# Nanobody changes against a GldM C-terminal domain-containing protein

How does a binder grip a surface where acidic and basic side chains sit close together and hydrophobic ones are scattered? Polar groups give up their water when buried, so they need well-placed partners in return. That is the problem at this site on the gliding motility-associated protein GldM C-terminal domain-containing protein of a Flavobacteriales bacterium.

Target sequence (possibly one domain): MPRSLLLALALPCASFALAQVSECPTYHRFNCERSGDARFSVNGQSRSAMVKIGEETELNIIVYRGQDYRISVCYDEKILGEGLAIRLVEKIRTNKPGGAKGDMIETEKVLWDNTEHDMVPSIEFSCTATKRIAVEVNAPGAAERKGKKAEIDIGCVGILIEHMPSPGIGF

Starting nanobody: QVQLVESGGGLVQPGGRLRLSCAASGFVDKIRVMQWYRQSPGTERELVAAIRLKTDETDYGDSVKGRFTISRDNAKTTVYLEMNSLKPEDTATYYCSALASNVKYWGRGTQVTVSS

The two are predicted to dock like this:
């Protein structure tokens, strides 16, 4: 009698994992929590992605001067672990060191890194100069140490971008 | 710590109506969003509707917008999916889910079949 109860619990977990992967394209739309500030609206650059534990995933966006942004991530901690690492980086094209004239290289300037801010899942900022940035996420993996071999290592991440006109910038 | 039980599925003719219920129990005070998903055999699970319990803000999948309505009771322990103008394409297992403390909980599903 006691062993039959353990077998019944295993089947739902497998179905759940497959459902998570299949829902990824719209994950941010239903799973991310909106700002409490009604002046923010959803920015069309919001996206969802499949994220593999240990791999960096990024979303490139353009932020515009005169707008306030809230960028947040949502995910299931049972799958991807507690504390998703998030960086905002600026993509900068510069001349390649030691290269021929006109050879360009892309470098990154870190604008914000949540590992320095208690692993918070969101940031709000005023954009003072139009620029291209990348939202980079890294999943640490589930805190469970047991069952590593059967552990699911892919899950959905929603990256919700919200925006509003910056107050007080005026014209 | 959250349990979800769906009910109200069944067989209905095209053009018909059906109302699904999802009862939440356990640590329900932590639930911020409740959702309906569906999945047909051989297809991927699809988001159908969501409701944010603090504000009653709702959102819908494009394929059901205008036909389906998500709502909840005043006790905030049950959400509903009112399904109108049902089509054979709405045939699926319907799942309730809840987001609480960054953890997503799932019900076991209820079958809806739309057929002549």
């Amino acid at each position: 009698m006691p062993r039959s109860l353990l077998l019944a619990l295993a089947l739902p977990c497998a179905s759940f994992a497959l459902a998570q992967v299949s829902e990824c394209p719209t994950y941010h739309r239903f799973n991310c929590e909106r700002s409490g500030d009604a002046r923010f609206s959803v920015n069309g650059q919001s996206r969802s992605a499949m994220v593999k534990i240990g791999e960096e995933t990024e979303l490139n966006i353009i932020v515009y001067r005169g707008q306030d942004y809230r960028i947040s991530v949502c995910y299931d901690e049972k799958i991807l672990g507690e504390g998703l690492a998030i960086r905002l980086v600026e993509k900068i094209r510069t001349n390649k060191p030691g290269g021929a004239k006109g050879d360009m290289i892309e470098t990154e300037k870190v604008l914000w890194d949540n590992t320095e801010h208690d692993m918070v899942p969101s940031i709000e900022f005023s954009c003072t100069a139009t620029k291209r940035i990348a939202v980079e996420v890294n999943a640490p993996g589930a805190a469970e140490r047991k069952g590593k071999k059967a552990e699911i290592d892919i899950g959905c991440v929603g990256i919700l971008i919200e925006h509003m006109p910056s107050p007080g910038i005026g014209f | 710590q959250v349990q979800l039980v769906e009910s109200g599925g069944g067989l209905v003719q095209p053009g018909g109506r059906l109302r699904l219920s999802c009862a939440a129990s356990g640590f329900v005070d932590k639930i911020r969003v409740m959702q309906w998903y569906r999945q047909s055999p051989g297809t991927e699970r699809e988001l159908v509707a969501a409701i944010r319990l603090k504000t009653d803000e709702t959102d819908y999948g494009d394929s059901v917008k205008g036909r389906f309505t998500i709502s909840r009771d005043n006790a905030k322990t049950t959400v509903y999916l009112e399904m109108n103008s049902l089509k054979p394409e709405d045939t699926a297992t319907y799942y309730c889910s809840a987001l609480a403390s960054n953890v997503k909980y799932w019900g076991r599903g209820t079958q809806v079949t739309v057929s002549s």

Every structure here, and every verdict on whether binding rises, falls or holds, comes from computation rather than measurement. Numbering runs sequentially along each chain and follows no antibody scheme. Each step alters the template, the best design so far, which is initially the starting nanobody.

## Step 1: A50Y

The starting nanobody has no reliable placement on the target, so its residues have no known partners. What happens when its small CDR2 residue A50 becomes tyrosine?

Prediction: The variant is predicted to bind worse. It has no dependable pose either, so the comparison is uncertain and no contact explains it.

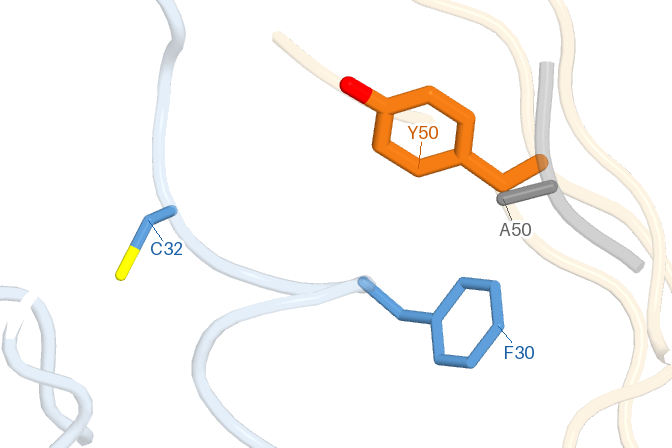
A50Y near target F30 and C32, with the old side chain gray, the new one orange and target residues blue. These views use one predicted model apiece and draw its polar contacts as dashes; the text follows the consensus of the predictions, so the two can differ.

## Step 2: V33L/A50W/D59L

How does the nanobody fare with more hydrophobic surface, replacing the still unplaced V33 in CDR1 and A50 and D59 in CDR2?

Prediction: It comes out behind in the prediction. The pose stays unresolved, and the added bulk cannot be separated from the lost charge.

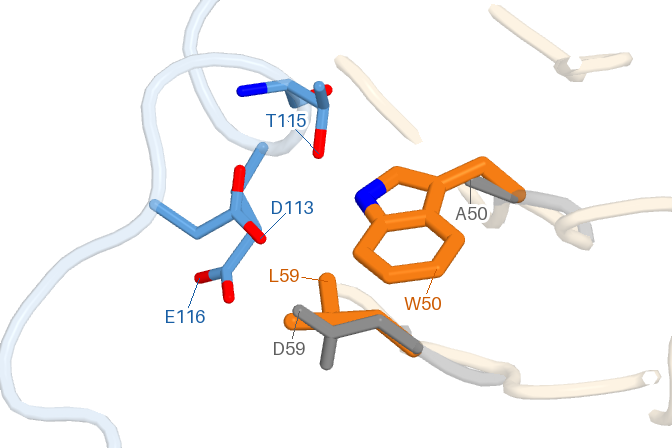
A50W/D59L with target D113, T115 and E116, the old binder laid onto the new pose.

## Step 3: R52K/E57I

Neither R52 nor E57 in the binder's CDR2 has an established contact. What if one becomes a different base and the other a branched hydrocarbon?

Prediction: Predicted affinity decreases. With both poses uncertain, there is no structural explanation.

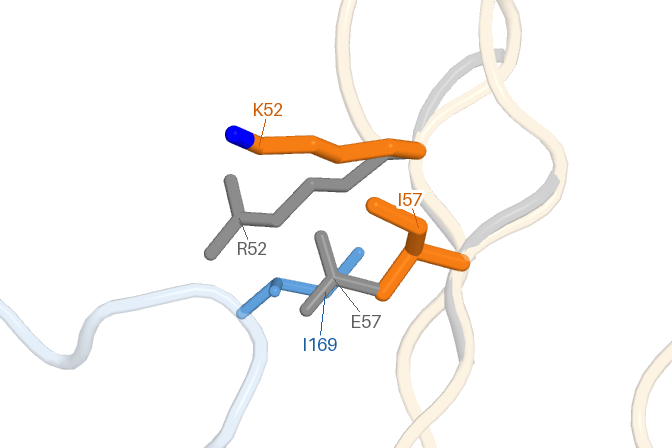
R52K/E57I with target I169, the old binder laid onto the new pose.

## Step 4: Q35H/R52E

What follows from giving CDR1 an imidazole in place of Q35 and reversing the charge of R52, both without known partners?

Prediction: This is a poorer predicted binder. Its position on the target remains doubtful, and either change could be responsible.

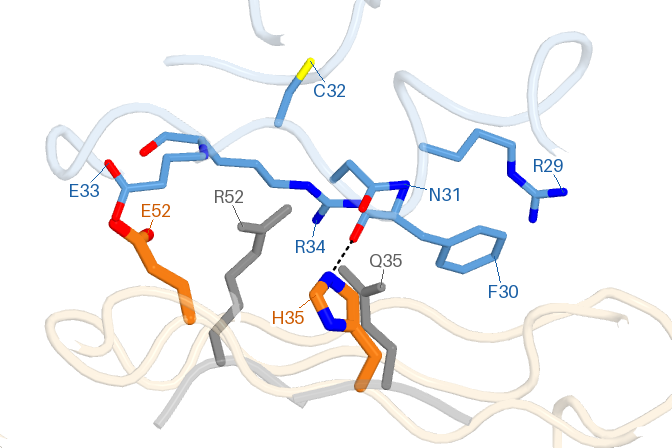
Q35H/R52E beside target residues R29 through R34.

## Step 5: D59I

The binder's D59 has no assigned contact. How does trading its carboxylate for isoleucine, with nothing else altered, affect the design?

Prediction: The result is a predicted loss. This tentatively favors the acid, although neither model is firm enough to show why.

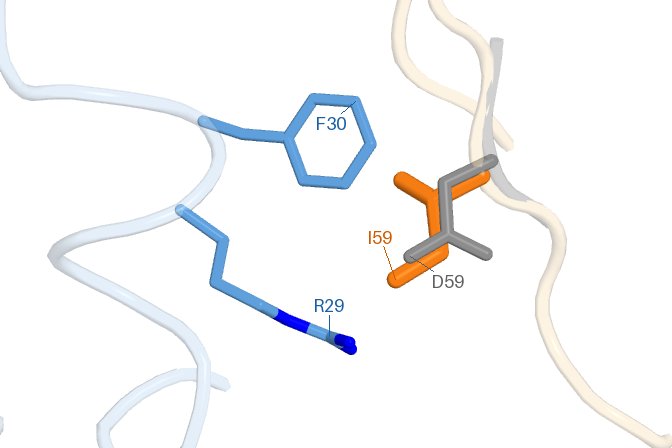
D59I with target R29 and F30, the old binder laid onto the new pose.

## Step 6: R52K/E57Q/V103K

Here R52 becomes lysine, E57 loses its charge and V103 in CDR3 gains one. None has a known partner. How does the more positive nanobody do?

Prediction: It falls behind the template in the prediction. No trustworthy interface emerges to explain the difference.

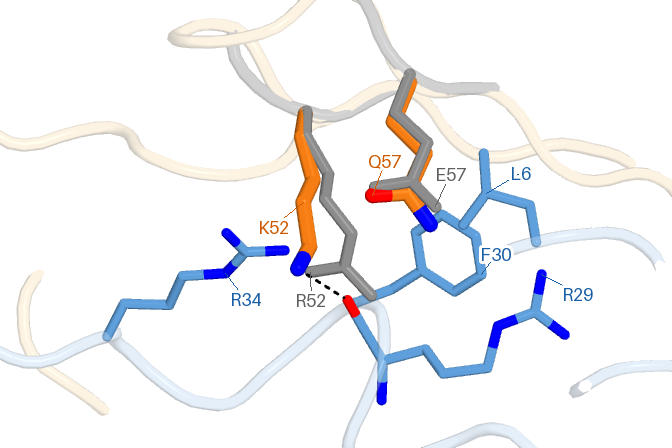
R52K/E57Q with target L6, R29, F30 and R34, the old binder laid onto the new pose.

## Step 7: R52S

What does a short, neutral serine do in place of the binder's long R52, whose contacts remain undefined?

Prediction: Binding is expected to weaken. This single change points to position 52, but the uncertain poses cannot tell whether reach or charge matters.

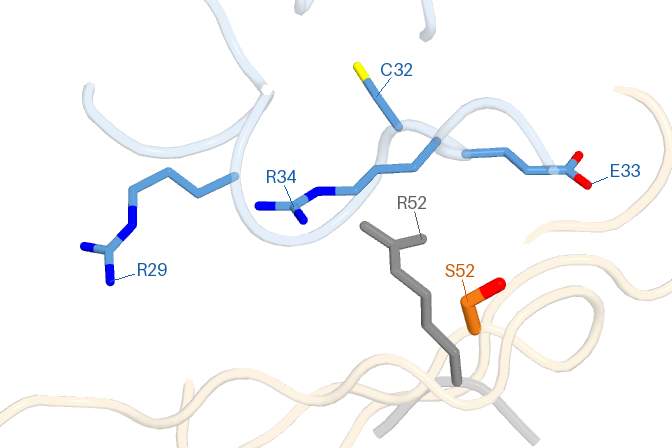
R52S beside target R29, C32, E33 and R34.

## Step 8: Q35E/A50K/V103Y

Binder Q35, A50 and V103 have no settled neighbors on the target. What comes of replacing them with an acid, a base and an aromatic ring?

Prediction: The combination is predicted to bind worse. It also lacks a credible placement, so the cause stays open.

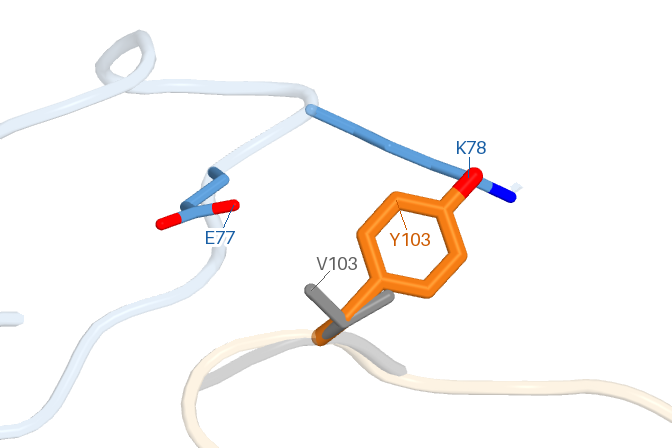
V103Y with target E77 and K78, the old binder laid onto the new pose.

## Step 9: A50Y/R52N/Y105Q

How does tyrosine at 50 fare alongside neutral amides replacing R52 and CDR3's Y105, all positions without defined contacts?

Prediction: Predicted affinity drops, and the pose is again unreliable. The direction matches A50Y alone, but the amides' effects are unknown.

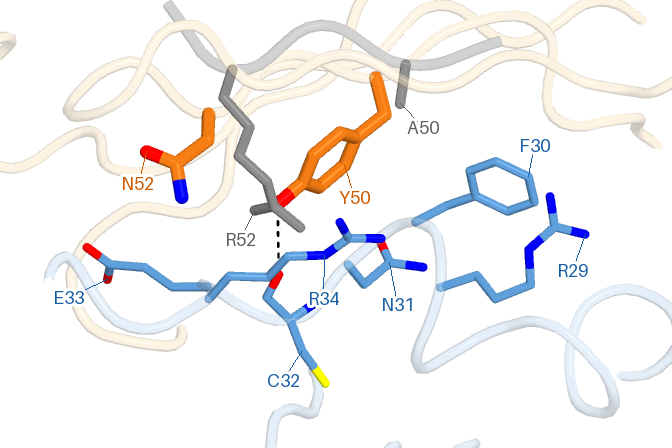
A50Y/R52N beside target residues R29 through R34.

## Step 10: N102D/Y105D

What if the binder's N102 and Y105, neither yet tied to a target residue, bring two negative charges into CDR3?

Prediction: Another predicted loss results. Without a dependable complex, it cannot be traced to any particular repulsion.

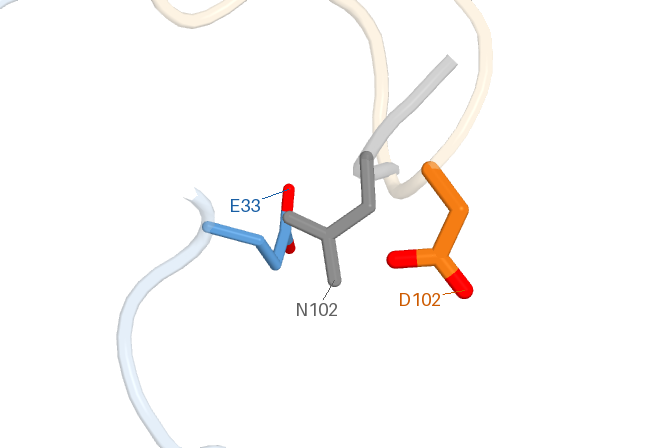
N102D with target E33, the old binder laid onto the new pose.

## Step 11: V33I

The binder's V33 has no established partner. What difference does one extra carbon make if the side chain keeps its branch next to the backbone?

Prediction: The variant comes out ahead in the prediction and becomes the template. The nanobody now has a credible pose, with its I33 resting against target N31. Isoleucine probably fills space that valine leaves open. Leucine appeared here only with other changes, in step 2, so the two isomers have not been fairly compared.

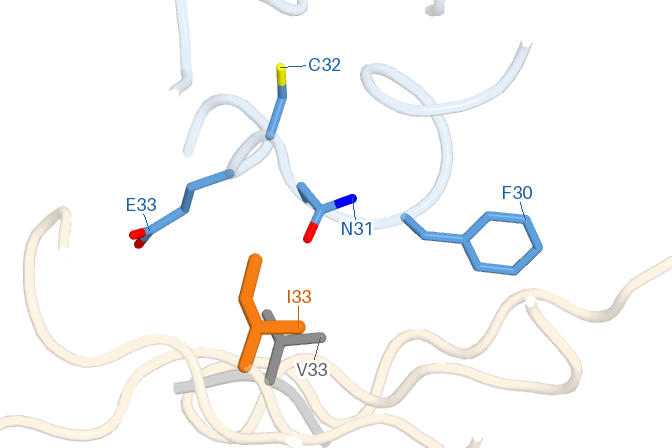
V33I beside target F30, N31, C32 and E33.

## Step 12: A50G/N102F/Y105R

In the template, A50 lies against target F30, and Y105 only grazes target K78. Binder N102 nestles against target E77 and hydrogen-bonds to it, including backbone to backbone. What happens with glycine at 50, phenylalanine at 102 and arginine at 105?

Prediction: The predicted loss is large, and the pose is no longer reliable. Glycine removes the methyl that meets F30, and phenylalanine has no side-chain group for hydrogen bonding to E77. Either could contribute, as could the arginine.

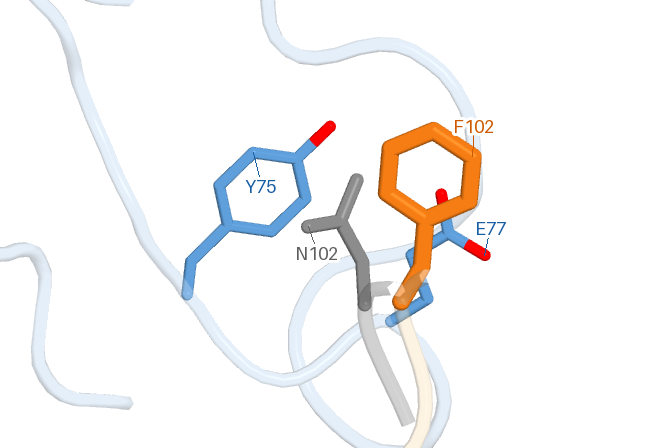
N102F with target Y75 and E77, the variant laid onto the earlier design's pose.

## Step 13: D59Y

Binder D59 forms a salt bridge with target R29 and touches F30. How does an aromatic ring do between these neighbors?

Prediction: The variant is a much poorer predicted binder and loses its defined placement. Tyrosine cannot supply the negative charge that pairs with R29. That likely explanation also fits the earlier predicted losses with isoleucine and, among other changes, leucine.

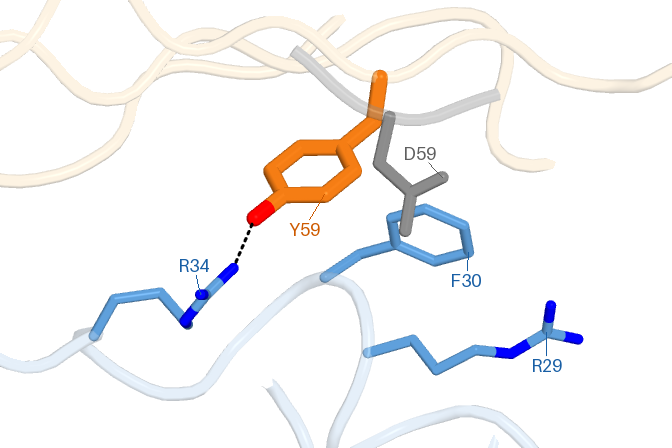
D59Y beside target R29, F30 and R34.

## Step 14: R52Q/T58P/N102Q

Binder R52 hydrogen-bonds to the backbone of target R29 and C32, T58 has no lasting contact, and N102 holds target E77. What do two glutamines and a CDR2 proline bring?

Prediction: Predicted affinity increases greatly, and all three changes enter the template. The pose shifts. Q52 hydrogen-bonds to the backbone of target C32 and R34 and lies along R34. Q102 keeps the backbone pairing with E77, bonds to the backbone of target V73 and Y75, and fits against Y75 and E77. P58 stays off the interface.

Elsewhere, binder I33 reaches target C32, while binder K54 gains a salt bridge to target E33 and contact with G36. Glutamine can both donate and accept hydrogen bonds, and its length may suit these backbone groups better than the other residues tried. Proline may stiffen CDR2. No variant isolates these changes, so the credit belongs to the set.

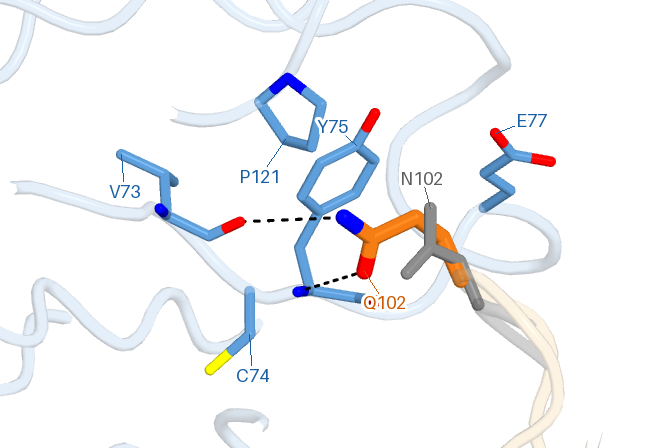
N102Q beside target V73, C74, Y75, E77 and P121.

## Step 15: A50Y

In the shifted pose, binder A50 still meets target F30. How does tyrosine fare in this setting?

Prediction: It is predicted to bind worse than the template. Y50 keeps the F30 contact and hydrogen-bonds to the backbone of target C32, and binder D59 gains a salt bridge to target R34. However, Q52 loses its own bond to C32, and K54 leaves G36. The ring may crowd CDR2 out of a better arrangement. Every variant that replaces A50, whether with glycine or something larger, falls behind in the prediction, which suggests that a methyl is about the size that fits.

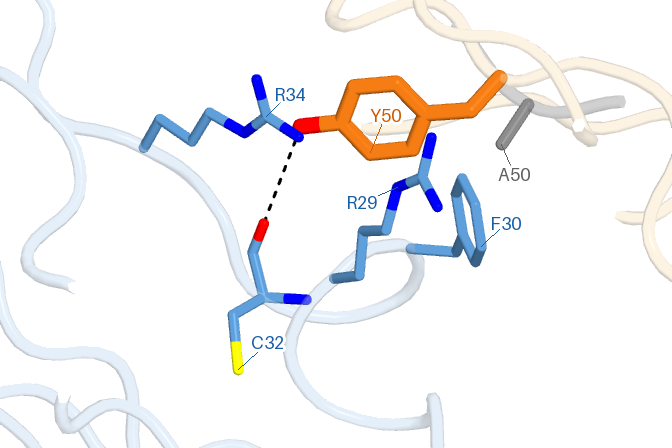
A50Y beside target R29, F30, C32 and R34.

## Step 16: L99I/A100I

In CDR3, L99 sits against target N31, while A100 has no consistent partner. What is the effect of isoleucine at both positions?

Prediction: The pair gives a predicted gain and is carried forward. I99 keeps the N31 contact, and I100 still makes no steady one. In the binder's framework, E44 takes over from R45 in touching target A19. These contacts do little to explain the gain. The branched side chains may restrain the loop, but neither is tested alone.

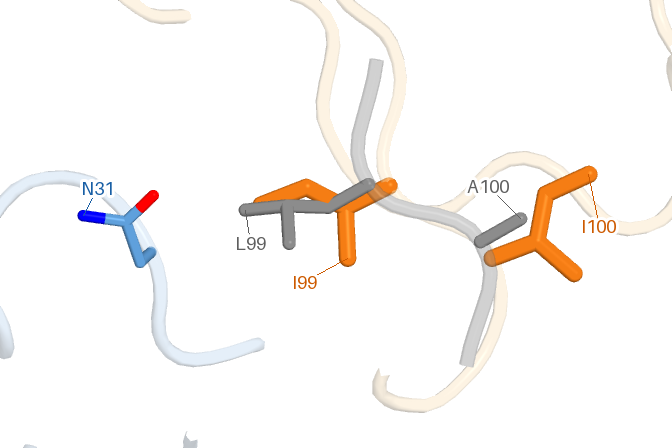
L99I/A100I beside target N31.

## Step 17: K30R/L53T/S101K

Binder K30, L53 and S101, one in each CDR, have no persistent contact with the target. What happens when they become arginine, threonine and lysine?

Prediction: Predicted binding is essentially unchanged, and the template stays as it is. The new side chains also find no regular partner, which probably explains the tolerance.

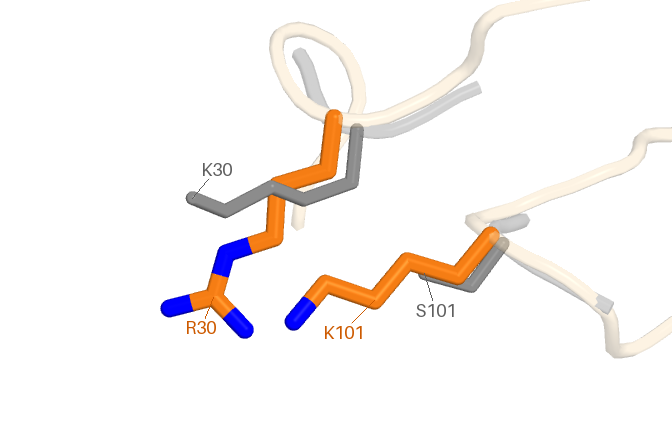
K30R/S101K, with no target residue close enough to be drawn.

## What this target wants from a binder

The best design is the template from step 16, carrying V33I/R52Q/T58P/L99I/A100I/N102Q. It is predicted to bind far better than the starting nanobody, and its modelled interface is well defined.

Final nanobody: QVQLVESGGGLVQPGGRLRLSCAASGFVDKIRIMQWYRQSPGTERELVAAIQLKTDEPDYGDSVKGRFTISRDNAKTTVYLEMNSLKPEDTATYYCSAIISQVKYWGRGTQVTVSS

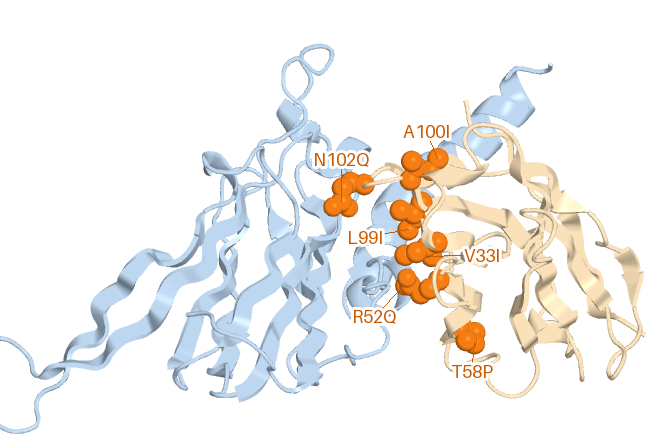
The whole final complex, with the target pale blue, the binder pale orange and side chains that differ from the start as orange spheres.

The predictions favor compact hydrophobic residues around target F30, N31 and C32. Binder I33 and I99 meet N31, with I33 also reaching C32, while A50 and framework L47 meet F30. Neutral amides tie into the target's backbone: binder Q35 at F30, Q52 at C32 and R34, and Q102 at V73 and Y75. Binder Q102 and V103 also cover target E77.

Around these contacts, the model favors matched charges. Binder D59 pairs with target R29, and binder E57 with target R34. Binder R32 and K54 pair with target E33, and binder K104 with target E23, which framework Y37 also hydrogen-bonds. Among these charges, only D59 is tested by single changes, so the others are less certain.

The predictions disfavor bulk at binder position 50 and replacing the acid at 59 with a hydrophobic or aromatic residue. Aspartate or phenylalanine at 102 also looks unfavorable, though each is tried only in combination, whereas positions 30, 53 and 101 appear tolerant. Above all, the predictions favor side chains that fit without disturbing their neighbors, since a new hydrogen bond can displace an existing one and still leave a poorer predicted binder.